The target was a thiol-disulfide isomerase/thioredoxin from Mucilaginibacter.

Target sequence: MKKTILILCLITLVGVATKAQSTSINSFIADDQGILINSIAPDIVLPGINGYDIDANKSNYKYLLVNFWASWDRASRKQNPYFIKALDKFQSQGFGIMSVSVDSNVDFWQQAIKEDGTSGFLHLIDRDGLKSVYLKEFKVDFIPANFLIDNTGKVIAKNLRKNELYKLLATLLPDH

Starting nanobody, numbered sequentially along the chain: EVQLVESGGGLVQAGGSLRLSCVASGITISRHYMAWYRQPPGNERDWVATIASGFTEYADSVKGRFTVSRDNAKNTLYLQMNSLEPEDTATYYCWDFQSDIWGQGTLVTVSS

Predicted structure:
């Protein structure tokens, strides 16, 4: 009885403090990570699904979403259905998705692609994981992170969540 | 049930052209990451070309001579092979990443 009450109080106090601290930290960093809007995105050359390097700095897209994720990160995987919806609508108008994984395990990475139904994305892997030079060059502090890049390589939006990508693309790529 | 069926192989003289087809059933391939591979006689299976949503990639040995494409209405993957060389002699396979299914292959023989 006394030990159980003490454990509940400790859990409650830790939970409250963690929640309050998380809210304060989020107000300082959560929406601003990554390189600045209007900067030129770094070039990326990484292995694709079949192990061969892909030079993802080619300007074959009107708009390209660069998405940093991992199979072990639930938050990044929950964005995939929203990205699929945007790709289905806007792919024919020159929109593409480049998903850069920071998985160290190729099998977990490929299994997640199959489970999430994202095989239509340009998938790249950086097996350096969280030490990836690309996380550093894009100034990514934590995943998920994403950058919408125009055909000149300029970042026009970042850290789009849920339907925000779809809504922005609808204004950039109107139906004709 | 997912199936991939290659066709279009045959005997061709060096410098000639062939178009391979891979007809898919049981899946819709319009957004799939798919690839062509080839297995030369007595050798391991080598990657040739990849197609996915919005990009293609080629092995250095075929770049500029081969073109991978897809007809979504026919649910069919193609490999256009131009300027064929005797070293292109192989059994050609299509592969779908999502299903991890291979076709049975189609033989291409390039004579000098």
């Amino acid at each position: 009885m006394k030990k159980t009450i003490l454990i509940l109080c400790l859990i409650t106090l830790v939970g409250v403090a963690t929640k309050a601290q998380s809210t304060s930290i989020n107000s300082f960093i959560a929406d601003d990570q990554g390189i600045l809007i209007n900067s030129i995105a770094p070039d990326i050359v990484l292995p694709g699904i079949n192990g061969y390097d892909i030079d993802a700095n080619k300007s074959n897209y009107k708009y390209l979403l660069v998405n940093f994720w991992a199979s072990w990160d639930r938050a990044s995987r929950k964005q995939n259905p929203y990205f699929i919806k945007a790709l289905d609508k806007f792919q024919s108008q020159g929109f593409g998705i480049m998903s850069v994984s920071v998985d160290s395990n190729v099998d977990f990475w490929q299994q997640a692609i199959k489970e999430d139904g994202t095989s239509g994305f340009l998938h790249l892997i950086d097996r350096d994981g969280l030490k990836s030079v690309y996380l550093k060059e894009f100034k990514v502090d934590f995943i998920p992170a994403n950058f919408l890049i125009d055909n000149t390589g300029k970042v026009i939006a970042k850290n789009l969540r849920k339907n925000e990508l779809y809504k922005l693309l609808a204004t950039l790529l109107p139906d004709h | 049930e997912v199936q991939l069926v290659e066709s279009g192989g045959g005997l061709v003289q060096a410098g000639g052209s062939l178009r391979l087809s891979c007809v898919a059933s049981g899946i819709t391939i319009s957004r799939h990451y798919m690839a062509w591979y080839r297995q030369p006689p007595g050798n391991e299976r080598d990657w040739v070309a990849t197609i996915a949503s919005g990009f293609t990639e080629y092995a250095d040995s075929v770049k500029g001579r081969f073109t991978v494409s897809r007809d979504n209405a026919k649910n069919t993957l193609y490999l256009q092979m131009n300027s064929l060389e005797p070293e292109d002699t192989a059994t050609y396979y299509c592969w779908d990443f999502q299903s991890d299914i291979w076709g049975q292959g189609t033989l291409v023989t390039v004579s000098s």

All structures and effects reported here came from computational comparison of predicted interfaces, and none was measured.

Round 1 introduced p.Ala52Val into CDR2 of the starting nanobody, and predicted affinity rose. Ala52 had only grazed target Ser119, whereas valine rested against target Gly120, suggesting that its extra methyl groups filled space beside this loop. Binder Phe55 replaced Glu57 as the partner of target Ile54, binder Tyr33 and Ser53 lost their packing against target Ser119 and Gly120, respectively, and binder Lys63 approached the similarly charged target Lys58. The variant became the template, the best design so far and the basis for the next comparison.

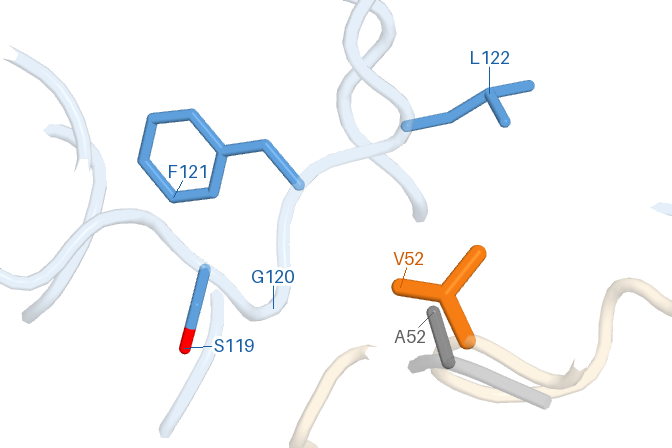
The p.Ala52Val change beside target Ser119 to Leu122, with the old side chain in gray, the new one in orange and target residues in blue. The close-ups each come from a single predicted structure, whose polar contacts are dashed; some don't hold up in repeat predictions, and the text doesn't count them.

Round 2 tested p.Phe55Ile in CDR2 and gave a fall in predicted affinity. The phenylalanine had lain against target Ile54 and Leu122, but the isoleucine variant could not be placed reliably on the target. A shorter, branched side chain may have been unable to cover this nonpolar patch as the ring did. Phe55 was retained.

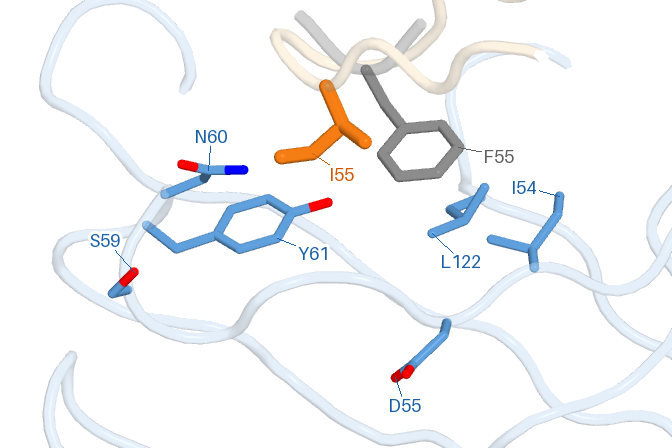
The p.Phe55Ile change with target Ile54, Ser59, Tyr61 and Leu122.

With p.Glu57Tyr in round 3, predicted affinity rose sharply. Glu57, in CDR2, had made no consistent contact in the template. Tyrosine settled against Ile54 on a target strand, while binder Phe55 gave up its own contact with that residue. An aromatic ring probably suited this hydrophobic surface better than a carboxylate, which is costly to remove from water. Tyr57 was carried forward.

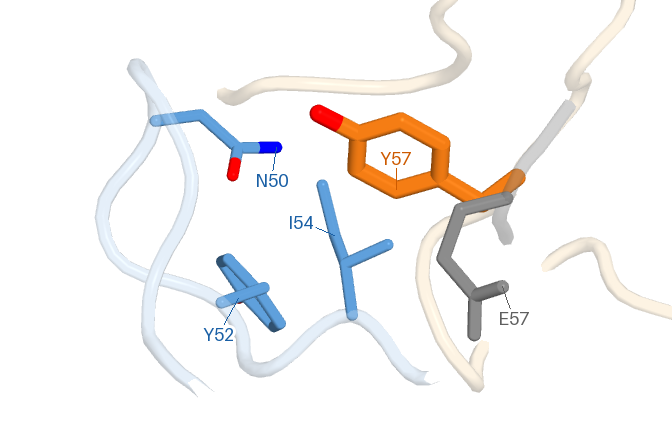
The p.Glu57Tyr change with target Asn50, Tyr52 and Ile54.

Round 4 combined p.Val52Asn/p.Gln98Met, and predicted affinity fell steeply. In the template, Val52 sat against target Gly120 and Leu122, while Gln98 in CDR3 lay along target Lys114 and hydrogen-bonded to its backbone. The variant yielded no dependable model of the complex. Asparagine brought a polar group to a largely nonpolar contact, and methionine lacked the hydrogen-bonding amide of glutamine, so either could have been responsible. Neither change was kept.

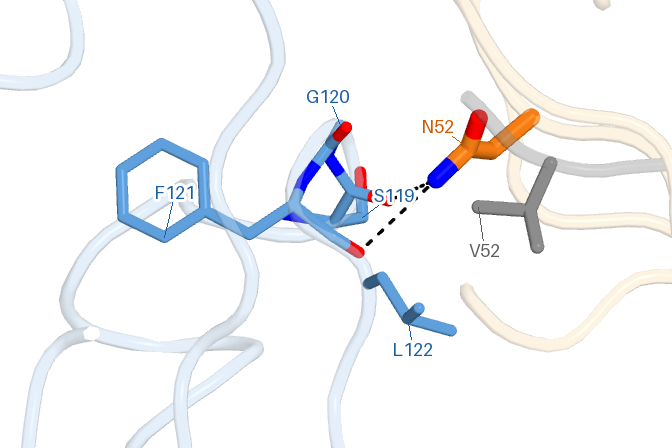
The p.Val52Asn change with target Ser119 to Leu122.

Predicted affinity also dropped substantially in round 5, with p.Phe97Leu in CDR3. Phe97 had nestled among target Ile49, Gln110, Ile113, Lys114 and Ser119, and its backbone had formed a hydrogen bond to Lys114. Leucine preserved only the Ile49 contact. Binder Gln98 shifted from packing against Lys114 to touching and hydrogen-bonding target Ser119, and binder Ser53 bonded to the target Gly120 backbone, without making up the loss. The site between the target's helix and loops appeared to need a broad ring as well as hydrophobicity, and the template was unchanged.

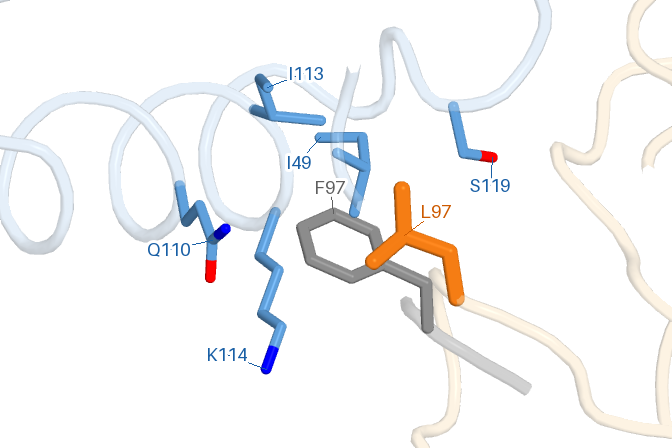
The p.Phe97Leu change with target Ile49, Gln110, Ile113, Lys114 and Ser119.

In round 6, p.Tyr33Phe in CDR1 caused a large fall in predicted affinity. Both residues touched target Ile49 and made a main-chain hydrogen bond with the backbone of target Ser119, so the contacts did not explain the result. Because only a hydroxyl was removed, a polar tip may have mattered here, although no partner for it was evident. Tyr33 stayed in the template.

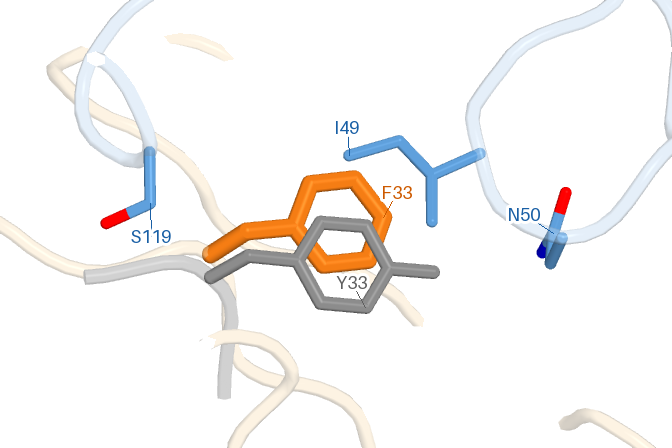
The p.Tyr33Phe change with target Ile49, Asn50 and Ser119.

Round 7 examined p.Phe55Val, for which predicted affinity fell. In the current template, Phe55 bridged target Tyr61 and Leu122, whereas valine reached only Tyr61. Together with the isoleucine result, this suggested that branched aliphatic side chains lacked the reach or flat surface that the position required. The change was discarded.

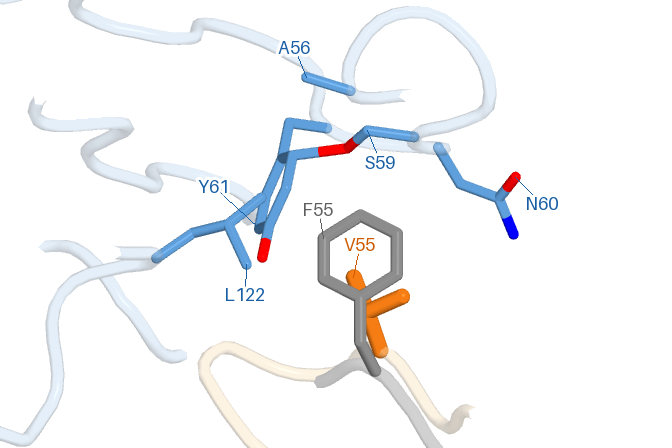
The p.Phe55Val change with target Ser59, Asn60, Tyr61 and Leu122.

The CDR3 pair p.Phe97Thr/p.Asp100Asn, tested in round 8, produced a steep fall in predicted affinity. Phe97 had been well enclosed by the target, while Asp100 had been only marginally in contact with target Lys114. The variant's position on the target was uncertain. Loss of the ring was a plausible cause in view of round 5, but neutralizing an aspartate near a lysine could also have contributed, and the two effects were not separated. Both original residues were retained.

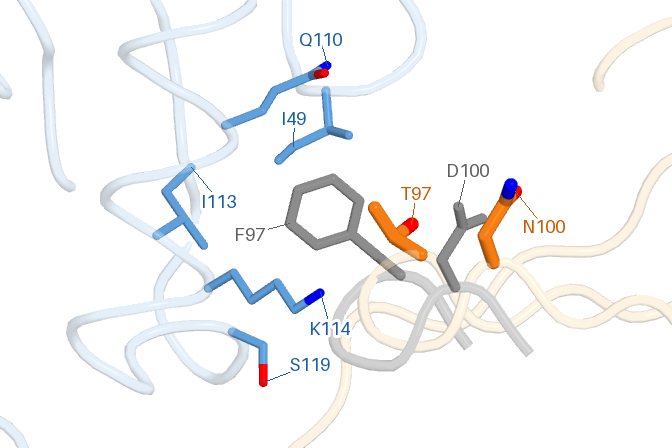
The p.Phe97Thr/p.Asp100Asn variant with target Ile49, Gln110, Ile113, Lys114 and Ser119.

Round 9 introduced p.Phe97Asp alone, and predicted affinity again fell far below that of the template. No reliable arrangement of the complex emerged to replace the one anchored by the phenylalanine. Although target Lys114 offered a positive charge nearby, a short carboxylate was probably a poor match for target Ile49 and Ile113. Phe97 was kept.

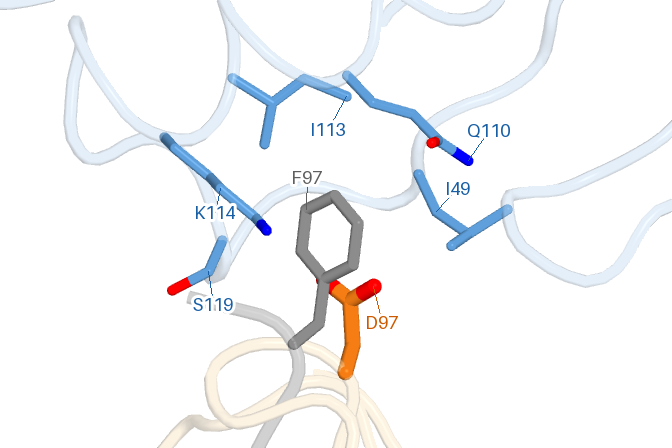
The p.Phe97Asp change with target Ile49, Gln110, Ile113, Lys114 and Ser119.

For p.Val52Phe in round 10, predicted affinity fell markedly. Valine had contacted target Gly120 and Leu122, whereas the ring met Phe121 and Leu122. Binder Arg31 and Tyr33 lost their main-chain hydrogen bonds to target Gly120 and Ser119, respectively, and binder Phe55 lost Leu122. The only gain elsewhere was a bond from binder Ser53 to the Gly120 backbone. The bulkier side chain seemed to disturb the close fit of CDR1 against the target loop, and it was not adopted.

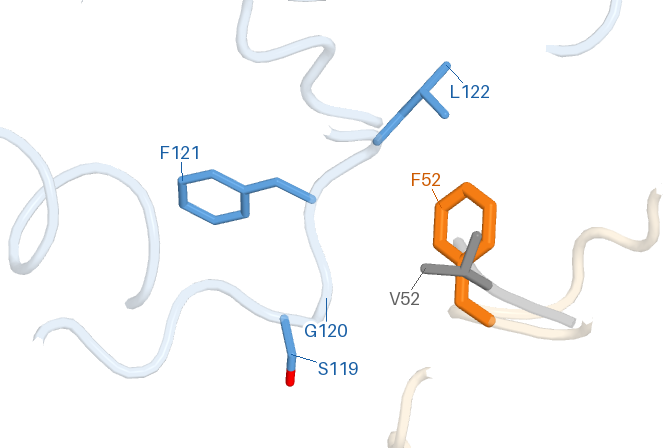
The p.Val52Phe change with target Ser119 to Leu122.

Round 11 tested p.Arg31Ser in CDR1, with a large fall in predicted affinity. Arginine had formed a salt bridge with Asp88 on a target helix and a main-chain hydrogen bond with target Gly120. Serine made neither and only brushed target Gln91, Ser119 and Gly120. Binder Phe97 and Gln98 also lost their hydrogen bonds to target Lys114, while binder Ser53 gained one to Gly120 and binder Trp95 met target Ile49. The long, positive side chain probably helped to orient the whole interface, and Arg31 was retained.

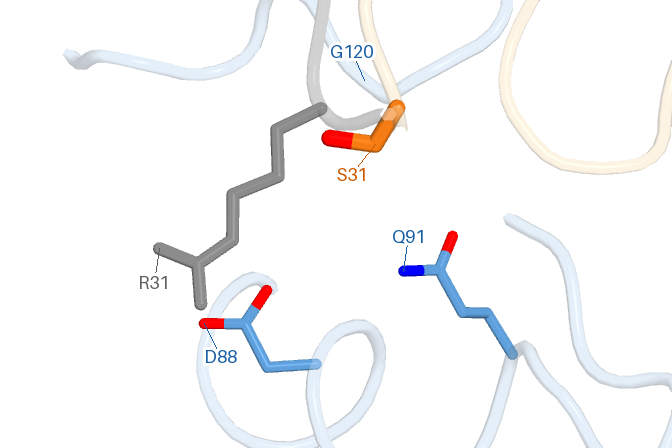
The p.Arg31Ser change with target Asp88, Gln91 and Gly120.

In round 12, p.Tyr33Lys sent predicted affinity sharply down. Tyrosine had contacted target Ile49 and the Ser119 backbone, but the lysine variant had no trustworthy modelled position. A positive charge may have been poorly tolerated beside Ile49, though no specific clash could be identified. The template remained as it was.

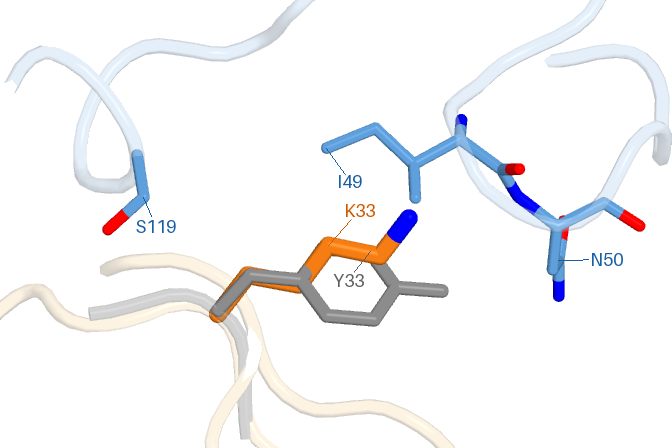
The p.Tyr33Lys variant laid onto the earlier design's pose, with target Ile49, Asn50 and Ser119.

Round 13 restored the starting residue with p.Val52Ala, and predicted affinity fell considerably. Alanine only skimmed target Gly120 and Phe121, where valine had fitted against Gly120 and Leu122. Binder Tyr33 and Ser53 regained their packing against target Ser119 and Gly120, but this did not compensate. With alanine apparently too small and phenylalanine too large, the position seemed to favor an intermediate size. Val52 was kept.

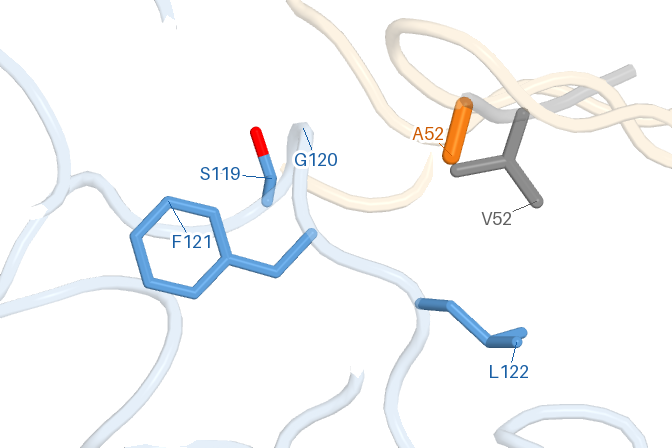
The p.Val52Ala change with target Ser119 to Leu122.

Round 14 brought p.Ser99Asn into CDR3, and predicted affinity rose. Neither serine nor asparagine touched the target consistently, so direct contacts did not account for the gain. An effect on the loop carrying binder Phe97 and Gln98 was possible but not demonstrated. Asn99 joined the template.

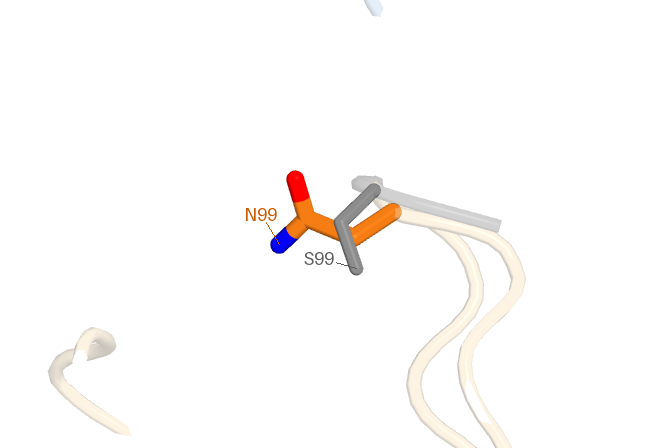
The p.Ser99Asn change, with no target residue close enough to be drawn.

With p.Tyr33Glu/p.Tyr57Gln in round 15, predicted affinity rose. Glu33 preserved the contact with target Ile49 and the main-chain bond to Ser119, though not the packing that tyrosine had by then made against Ser119. Tyr57 had rested on target Ile54 and Leu122, whereas Gln57 hydrogen-bonded to target Asn50 and the Asp53 backbone. Binder Phe55 returned to target Ile54 and left Leu64, so the pair may have added polar bonds while Ile54 stayed covered. Neither change could be credited alone, and both were carried forward.

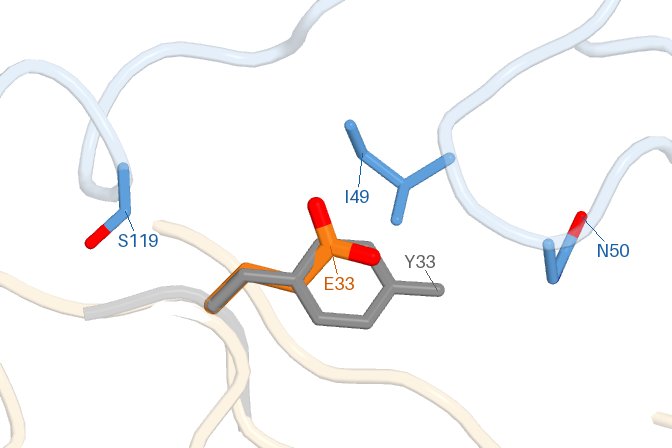
The p.Tyr33Glu change with target Ile49, Asn50 and Ser119.

The best design overall carried p.Tyr33Glu/p.Ala52Val/p.Glu57Gln/p.Ser99Asn relative to the start. Its predicted affinity was far higher, and its interface was modelled with confidence.

Final sequence: EVQLVESGGGLVQAGGSLRLSCVASGITISRHEMAWYRQPPGNERDWVATIVSGFTQYADSVKGRFTVSRDNAKNTLYLQMNSLEPEDTATYYCWDFQNDIWGQGTLVTVSS

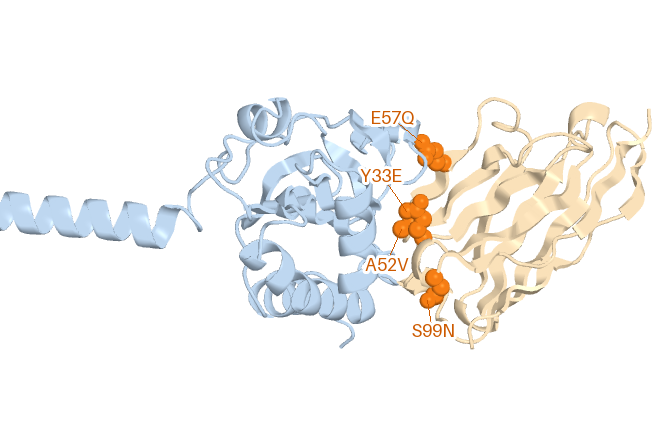
The final complex, with the target in pale blue, the binder in pale orange and side chains that differ from the start as orange spheres.

Overall, the predictions favored phenylalanine at binder position 97, against target Ile49, Ile113 and Lys114, and at position 55, against the patch around target Leu122. They also favored arginine at 31 to pair with target Asp88, and a medium-sized nonpolar valine at 52 that left the CDR1 backbone bonded to target Ser119 and Gly120. Position 57 did well with tyrosine covering target Ile54 or, alongside Glu33, with hydrogen-bonding glutamine. Position 33 accepted tyrosine or, in that pairing, glutamate, which hinted at a preference for an oxygen-bearing tip. Gln98 supplied hydrogen bonds to the target but was never varied alone, and Asn99 helped for no evident reason. The predictions argued against smaller or non-aromatic residues at 55 and 97, alanine or a bulky ring at 52, phenylalanine or lysine at 33, and loss of the salt bridge at 31.